# Antibody design against a DUF4157 domain-containing protein

A tyrosine near the end of a helix marks the antibody's site on the target, a DUF4157 domain-containing protein from a Bacteroidales bacterium. All structures and effects on binding described here are computed predictions, not measurements.

Target sequence: MPCGKKRIYFEGVRVFVWNFGMFKKGAAMAVPRIGIFVGKNGISDQDLLKHEFGHILQYKKWGARKFWFKIAFVSVKSFRKEKKSASFRHYNTWTEWSANRLAYNYFNKPNDWNFRDYPILPKSFGKMSVPKFEKCPLLFVKKWIDC

Starting antibody Fv: VH: QVQLQQSGADLVRPGASVKLSCTASGFVDEDDHSHWVKQRPEQGLEWIGRIIPYIGVTKYAPKFQDKATLTADTSSNTAYLQLSSLTSEDTAVYYCGRDAPIDSWGQGTTLTVSS VL: DIVMTQSQKLMSTSVGDRVSITCKASQIINTRLAWYQQKPGQSPKPLIYLASNRYTGVPDRFTGSGSGTDFTLTINNVQSDDLADYFCLQYYSTRPTFGAGTKLELK

Predicted complex (target, then binder):
């Protein structure tokens, strides 16, 4: 009902609050065509919301098939690897920094973008590189590095 | 530099639809925003909307939400503005622009809606 | 949507003068503001981005300043070629909006 209950939106996308498990710890996810899921503290985290919106842009750019079978799979695998390794950075995985790159461009290349925590290139956060076993569009990466 | 070439002037009847085009040449960045801007005679500039061609996502000013449709053909570097249900209020010069903020402008297309 | 107000619709000046054109945003837009020059029958020409950065080829006599909500385009040593309409544009939001414009004319 529109009266008496407020729905939360970010850039026209519904935001759902899941304040349990890993979402309580700051995790988030985007489910294209449904919304963005965050914990209570994520509602006001503009950088996190822009990142998750970037995954929705990935869905629009590469389509549902590539998103669910390649991008989402790689992103979940990358997230699990970060939980197991102190030296691995999830956002250095091509699916994660490309989401940031799409969002960065969508939001008019903000001059206050947090490149350290939300890299838009594989080298923006130390020496991490795209793992060889992941499908990274080499032309896409090369074009963005040269920028 | 990006150069923008717009389609020629058009004269149409009320109630019709029209599709204006804007072709980019030179150093075209596929991440660039493609904007459309309206200017009625002796009036200011009104932002209509923009499309990010390689993603296909659009954004419109509320005034133009039901009037304008933006599309793009990335193979020809051409952006399109379709205006529907034309009225005399749609008589204007229409500009295309690239990037955010707009740093390259087309020459303008004059649209006249006359009975 | 963010409303951009240029309170001066018309300014009269003389060659050699200094003029200041103002633009006010209805909310904070940091420095995400651009200025454009438009002469009759021509497309707008970009002058300034990020409130104060001149595009290549724009003369040094054009100076942009301000942040937050209040912005100013200053033209030092006005030339006859500077007589035009001037528009501000905010691009802080994903729906950019123009000011109504300020016409600069010769006394």
């Amino acid at each position: 009902m529109p009266c008496g209950k407020k729905r939360i939106y970010f850039e026209g996308v519904r935001v759902f609050v899941w304040n349990f498990g890993m979402f309580k710890k700051g995790a988030a996810m985007a489910v294209p065509r449904i919304g963005i899921f965050v914990g209570k503290n994520g509602i006001s985290d503009q950088d996190l919301l822009k990142h998750e919106f970037g995954h929705i842009l990935q869905y629009k750019k590469w389509g549902a098939r590539k998103f669910w079978f390649k991008i989402a799979f790689v992103s979940v695998k990358s997230f699990r690897k970060e939980k197991k390794s102190a030296s691995f950075r999830h956002y250095n995985t091509w699916t994660e920094w490309s989401a940031n790159r799409l969002a960065y461009n969508y939001f008019n290349k903000p001059n206050d973008w947090n490149f350290r925590d939300y890299p838009i290139l594989p080298k923006s956060f130390g020496k991490m590189s795209v793992p060889k076993f992941e499908k990274c569009p080499l032309l896409f990466v090369k074009k963005w590095i040269d920028c | 530099q990006v150069q923008l070439q717009q389609s020629g002037a058009d004269l149409v009847r009320p109630g019709a639809s029209v599709k204006l085009s804007c072709t980019a040449s030179g150093f075209v960045d596929e991440d660039d925003h493609s904007h459309w801007v309206k200017q009625r005679p002796e009036q200011g500039l009104e932002w209509i909307g923009r499309i990010i061609p390689y993603i296909g996502v659009t954004k419109y000013a509320p005034k133009f939400q039901d009037k304008a449709t933006l599309t793009a053909d990335t193979s020809s570097n051409t952006a399109y503005l379709q205006l529907s249900s034309l009225t005399s209020e749609d008589t204007a010069v229409y500009y295309c622009g690239r990037d955010a903020p707009i740093d390259s402008w087309g020459q303008g297309t004059t649209l006249t809606v006359s009975s | 949507d963010i409303v951009m107000t240029q309170s001066q619709k018309l300014m009269s000046t003389s060659v050699g003068d200094r003029v200041s054109i103002t633009c006010k945003a209805s909310q904070i837009i940091n420095t995400r503001l651009a200025w454009y020059q438009q002469k009759p029958g021509q497309s707008p020409k970009p002058l300034i981005y990020l409130a104060s950065n001149r595009y290549t080829g724009v003369p040094d006599r054009f100076t942009g300043s301000g942040s937050g909500t209040d912005f100013t385009l200053t033209i030092n040593n006005v030339q006859s070629d500077d007589l035009a309409d001037y528009f501000c544009l905010q691009y802080y939001s994903t729906r950019p909006t123009f000011g109504a414009g300020t016409k600069l004319e010769l006394k």

Antibody residues carry H: or L: for the heavy or light chain and are numbered sequentially along each; target residues have no prefix. At the start, the tyrosine, Y106, lies against H:I52, H:V57 and L:T94, while the light chain meets the loop that follows it. Each step applies its swaps to the reference, the best design so far, and is compared with it.

Step 1. L:Y91->L + L:T94->Q changes CDR-L3, where L:Y91 makes a backbone hydrogen bond to N108, and L:T94 hydrogen-bonds to E11 while resting on Y106 and F107. The variant ranks far worse and is dropped. It cannot be placed reliably on the target, so contacts do not show which swap is responsible.

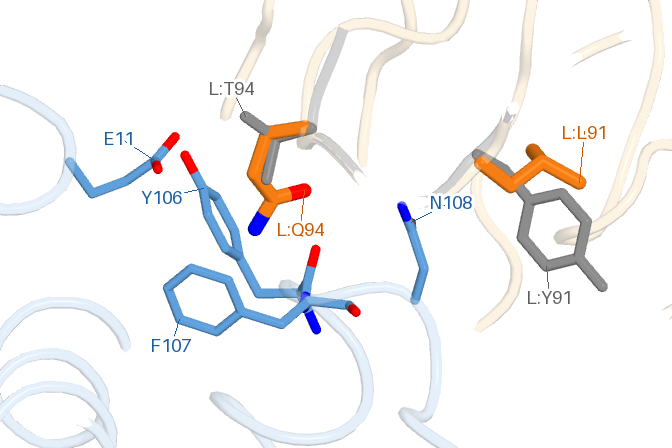
L:T94->Q + L:Y91->L, overlaid on the earlier pose near E11, Y106, F107 and N108, with old side chains gray, new ones orange and target residues blue. In every panel, a dashed line is a polar contact in that particular model; some don't hold up in repeat predictions, and the text doesn't count them.

Step 2. H:Y54->D + L:Y91->V replaces a CDR-H2 tyrosine that only grazes K61 and the tyrosine whose backbone bonds to N108. This design ranks better and becomes the reference. H:D54 forms a salt bridge with K61, and L:V91 keeps the backbone bond, which needs no particular side chain. The new charge pair is the likely gain, though the swaps are not tested separately.

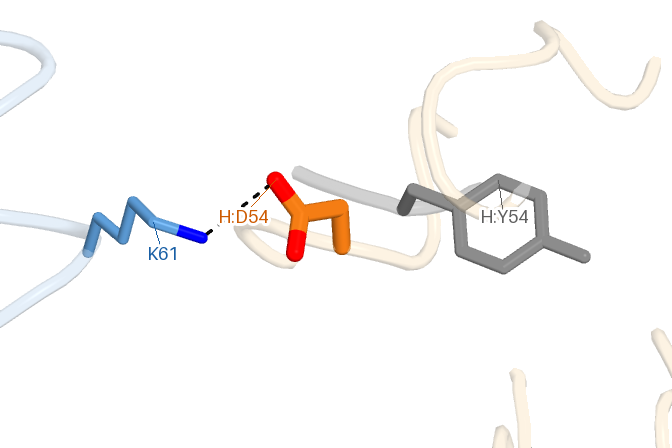
H:Y54->D beside target K61.

Step 3. H:D54->R + H:D99->S alters the partner of K61 and a CDR-H3 aspartate in faint contact with K109. The result is expected to be a weaker binder and is not kept. H:R54 lies against K61, bringing like charges together, and the antibody shifts. Repulsion probably contributes, and new salt bridges from H:D29 to R101 and H:D32 to K109 do not make up the loss.

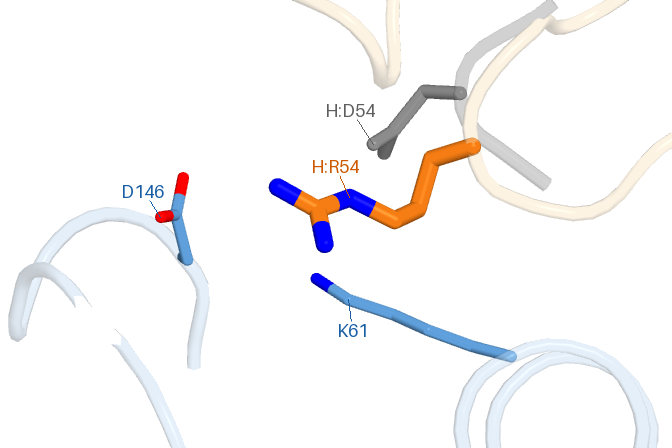
H:D54->R with target K61 and D146.

Step 4. L:L50->I + L:T94->H involves a CDR-L2 leucine that brushes N111 and the threonine set among E11, Y106 and F107. It ranks far worse, and the reference stands. L:I50 still brushes N111. L:H94 keeps the E11 hydrogen bond but loses F107, and H:A100 comes off N108, although H:R50 gains a bond to the Y106 backbone. A histidine ring may be too bulky for the space threonine fills.

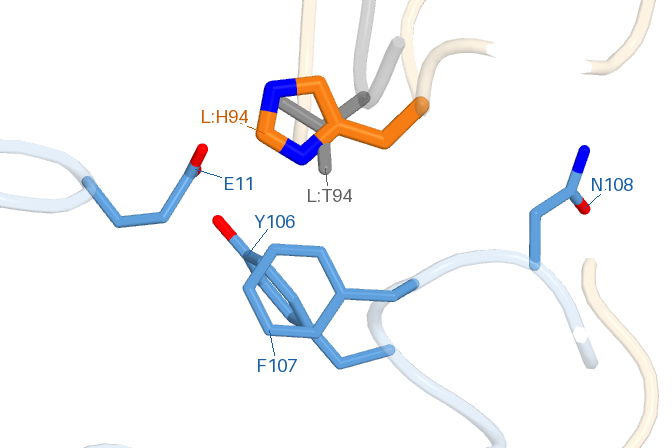
L:T94->H among target E11, Y106, F107 and N108.

Step 5. In H:R50->N + H:A100->L, the outgoing CDR-H2 arginine lightly touches Y106, and the CDR-H3 alanine sits against N108. A far weaker binder is expected, so both swaps are discarded. No dependable pose emerges. Leucine could crowd N108, or the arginine could matter more than its light contact suggests.

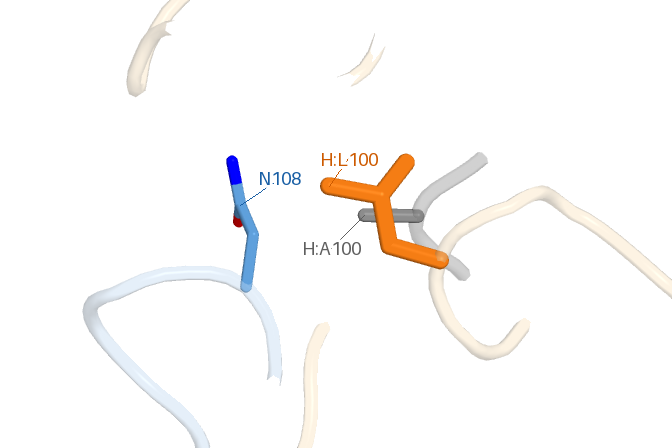
H:A100->L beside target N108.

Step 6. H:D29->S + H:I52->L changes a CDR-H1 aspartate with no lasting target contact and a CDR-H2 isoleucine lying on Y106. The ranking is about the same, and the reference is retained. H:S29 stays free and H:L52 still covers Y106, suggesting that either aliphatic shape fits. Elsewhere H:E30 pairs with K135, H:D31 meets F140 and L:T94 loses its packing against E11, to no net benefit.

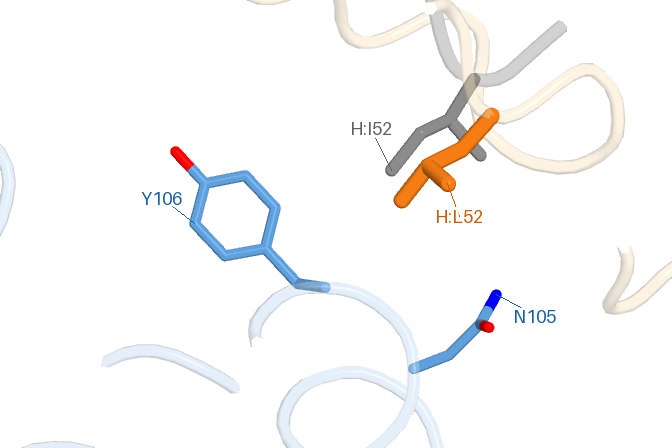
H:I52->L with target N105 and Y106.

Step 7. H:E30->D + L:R32->Q shortens a CDR-H1 acid with no stable partner and replaces a CDR-L1 arginine that bonds to the N108 backbone and leans on N108 and P110. The pair ranks better and is carried forward. H:D30 also lacks a partner, and L:Q32 retains only P110, so the contacts do not explain the gain. Removing positive charge near a lysine-rich surface may help.

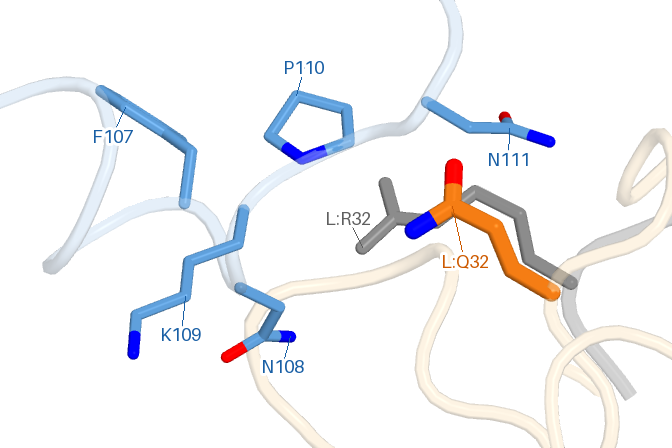
L:R32->Q along target residues F107 to N111.

Step 8. H:D54->E + L:T94->N lengthens the acid paired with K61 and exchanges the threonine touching E11, Y106 and F107. The design is expected to be a far weaker binder and is set aside. H:E54 touches K61 without a salt bridge. L:N94 bonds to E11 and meets F107 but leaves Y106, and H:H33 no longer rests on N105. Both swaps preserve general chemistry, so reach and shape probably matter at one or both positions.

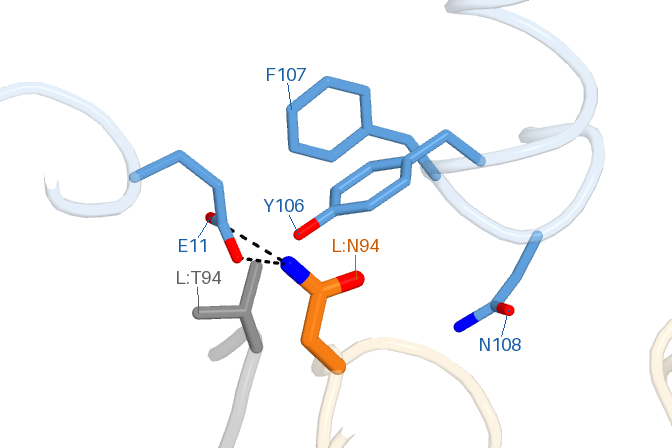
L:T94->N with target E11, Y106, F107 and N108.

Step 9. H:D54->W + H:K59->R replaces the CDR-H2 residues that form salt bridges with K61 and E11, respectively. The variant ranks worse and is dropped. H:R59 keeps the E11 bridge. H:W54 makes a backbone hydrogen bond to K61 and spreads over K61, L102, F140 and W144, while H:I55 loses L57. The wider contact apparently fails to repay the lost charge pair, though the arginine may also carry a cost.

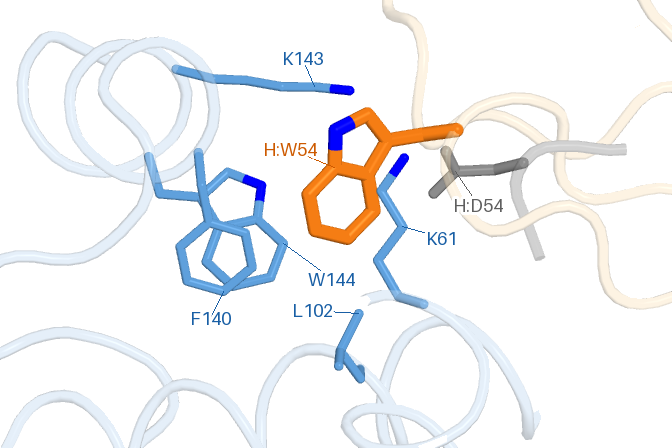
H:D54->W with target K61, L102, F140, K143 and W144.

Step 10. H:H33->S + H:R50->Y changes two residues that lie against Y106 in the reference; the CDR-H1 histidine also rests on N105 and bonds to its backbone. This combination ranks far worse and is not kept. Its placement on the target is uncertain. Serine might leave a gap beside the helix, and a rigid tyrosine might crowd Y106.

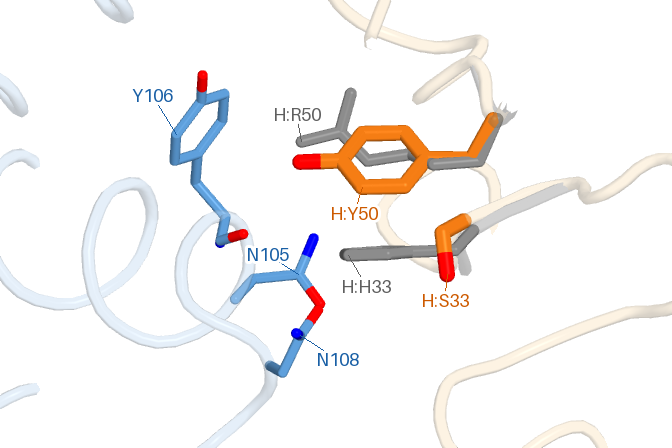
H:H33->S + H:R50->Y, overlaid on the earlier pose near target N105, Y106 and N108.

Step 11. H:D30->W + L:T94->N swaps an unpartnered aspartate along with the threonine that contacts E11, Y106 and F107. The prediction is a far weaker binder, leaving the reference unchanged. H:W30 only skims K143, and L:N94 keeps the E11 hydrogen bond but loses both aromatic rings. H:D32 gains a bridge to K109, and H:I55 leaves L57. Together with step 8, this suggests that the hydrogen bond cannot stand in for threonine's nonpolar contacts.

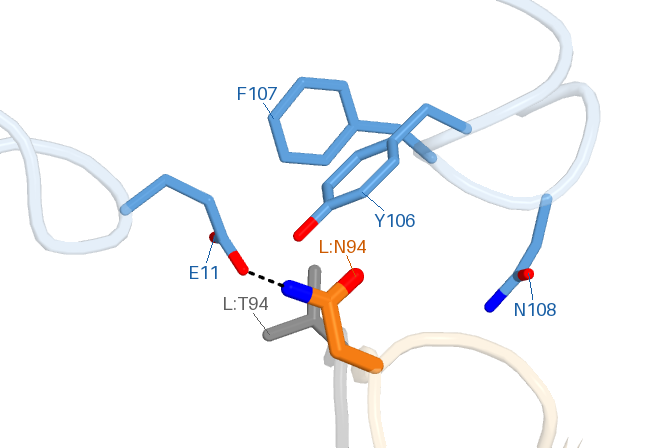
L:T94->N near target E11, Y106, F107 and N108.

Step 12. H:R50->K + L:T31->S exchanges the arginine resting on Y106 and a CDR-L1 threonine hydrogen-bonded to N111. It ranks worse, and the reference holds. H:K50 bonds to N108 instead of covering Y106, and L:S31 hardly reaches N111. Lysine keeps the charge but lacks arginine's flat end, which may suit the aromatic ring; this step alone cannot separate the two losses.

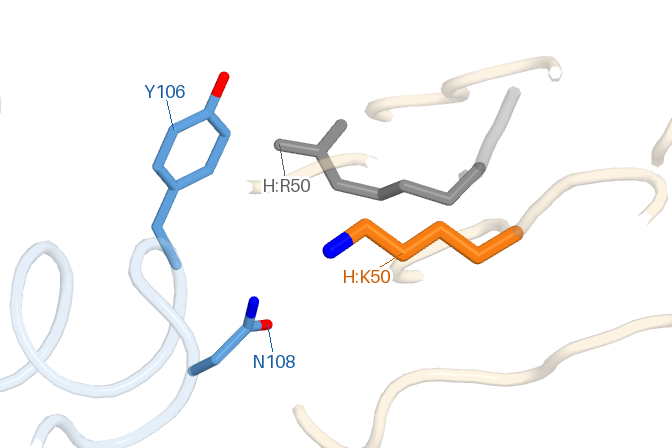
H:R50->K with target Y106 and N108.

Step 13. L:T31->S + L:V91->F changes the same N111-bonded threonine and the valine whose backbone bonds to N108. The design is expected to be a stronger binder and becomes the reference. L:F91 keeps the backbone bond. L:S31 again hardly reaches N111, but L:N30 and L:Q32 now hydrogen-bond to that residue. CDR-L1 seems to settle more closely on the target loop, and the presence of serine here points to H:R50->K as the likelier cost in step 12.

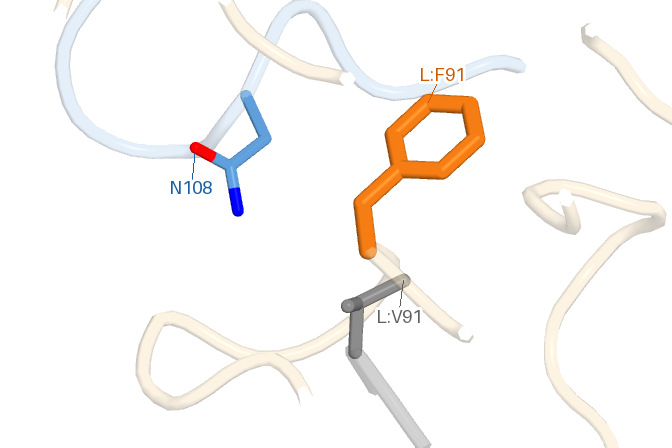
L:V91->F beside target N108.

Step 14. H:D32->E + H:R50->T involves a CDR-H1 aspartate without a regular partner and the arginine, now only lightly touching Y106. The variant ranks worse and is discarded. H:E32 reaches both K109 and K143 with salt bridges and H:I55 gains K60, while H:T50 has no lasting contact. The added contacts do not explain the decline; perhaps the arginine helps shape the surface around Y106.

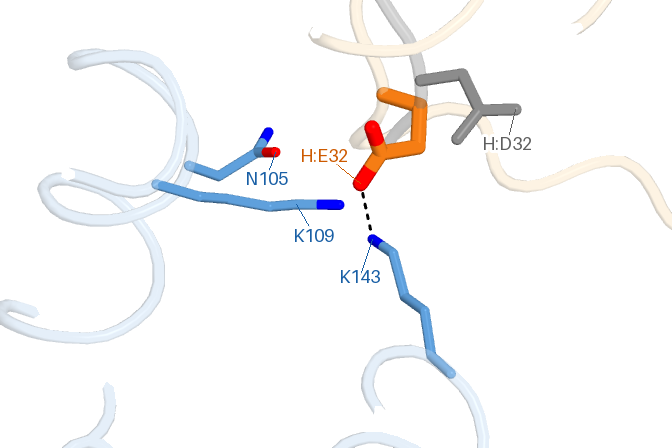
H:D32->E with target N105, K109 and K143.

Step 15. L:Q32->T + L:T94->F replaces the glutamine that lies on P110 and N111 and bonds to the N111 backbone, plus the threonine beside E11, Y106 and F107. It ranks far worse than the reference, which stays. No trustworthy pose is found. A phenyl ring at L:94 is large and cannot hydrogen-bond to E11, a plausible cause, though shortening L:32 may contribute.

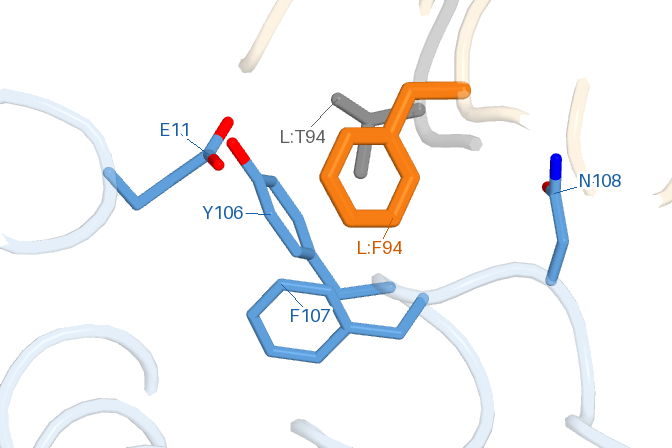
L:T94->F with target E11, Y106, F107 and N108.

Step 16. H:D99->E + L:L50->I modifies an aspartate that now forms a salt bridge with K109 and the leucine at the edge of N111. Predicted binding is essentially unchanged, and neither swap is adopted. Both contacts persist, and H:D30 gains a bridge to K135. The apparent tolerance of L:I50 suggests that L:T94->H drives the loss in step 4.

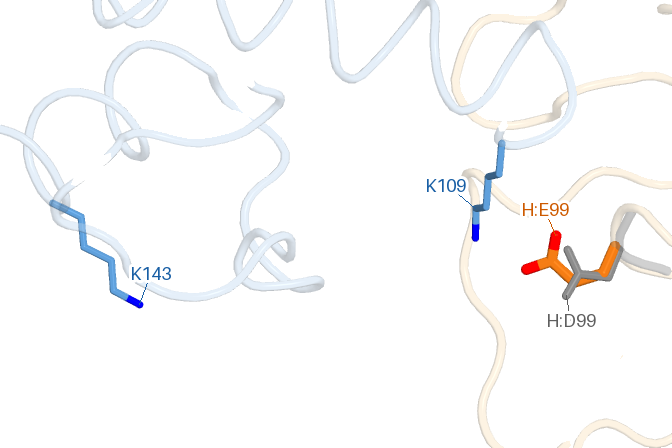
H:D99->E near target K109 and K143.

Step 17. H:H33->R + L:N30->T replaces the histidine that rests on N105 and Y106 and bonds to N105 and N108, and the asparagine bonded to N111 and D112. The variant is expected to be a far weaker binder and is dropped. H:R33 preserves the hydrogen bonds but not the packing, and L:T30 bonds to N111 but loses D112. Losing the ring's close fit, the D112 bond or both could account for this.

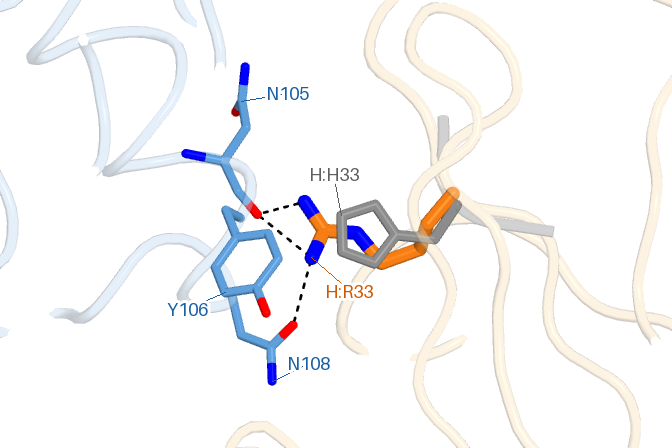
H:H33->R with target N105, Y106 and N108.

The best design overall comes from step 13 and carries H:E30->D + H:Y54->D + L:T31->S + L:R32->Q + L:Y91->F. It ranks far better than the start, and its interface is predicted with moderate confidence.

Final antibody Fv: VH: QVQLQQSGADLVRPGASVKLSCTASGFVDDDDHSHWVKQRPEQGLEWIGRIIPDIGVTKYAPKFQDKATLTADTSSNTAYLQLSSLTSEDTAVYYCGRDAPIDSWGQGTTLTVSS VL: DIVMTQSQKLMSTSVGDRVSITCKASQIINSQLAWYQQKPGQSPKPLIYLASNRYTGVPDRFTGSGSGTDFTLTINNVQSDDLADYFCLQFYSTRPTFGAGTKLELK

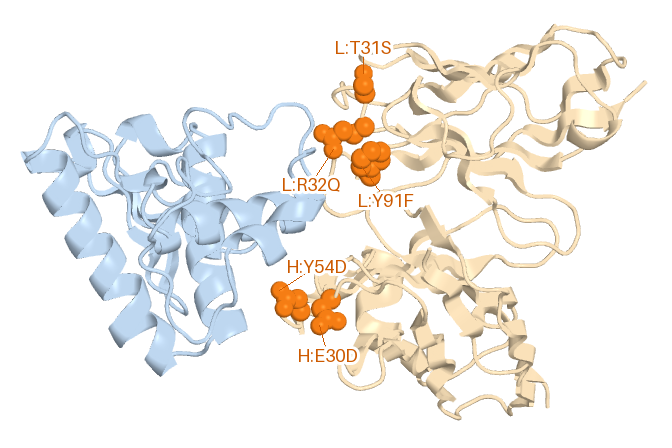
The final complex, with the target pale blue, the antibody pale orange and side chains that differ from the start as orange spheres.

On this target, the predictions favor a close fit around N105 to N108. That means threonine at L:94, joining a hydrogen bond to E11 with packing on Y106 and F107, along with histidine at H:33, arginine at H:50 and probably a small residue at H:100. Aliphatic side chains at H:52, H:55 and H:57 cover Y106 and the helix bearing K61. Every variant replacing L:T94, H:H33 or H:R50 ranks lower, though always with a second swap present.

Around this core, the predictions favor matched charges: aspartate at H:54 for K61, acids at H:31 and H:99 for R101 and K109, and lysine at H:59 for E11. Neutral amides at L:30 and L:32 suit the loop from P110 to D112. L:91 and L:93 hold N108 through backbone bonds, with phenylalanine at L:91 in the best design. The changes to avoid appear to be a positive or bulky residue at H:54, anything larger than threonine at L:94, and giving up the fit around Y106 for extra salt bridges at the rim.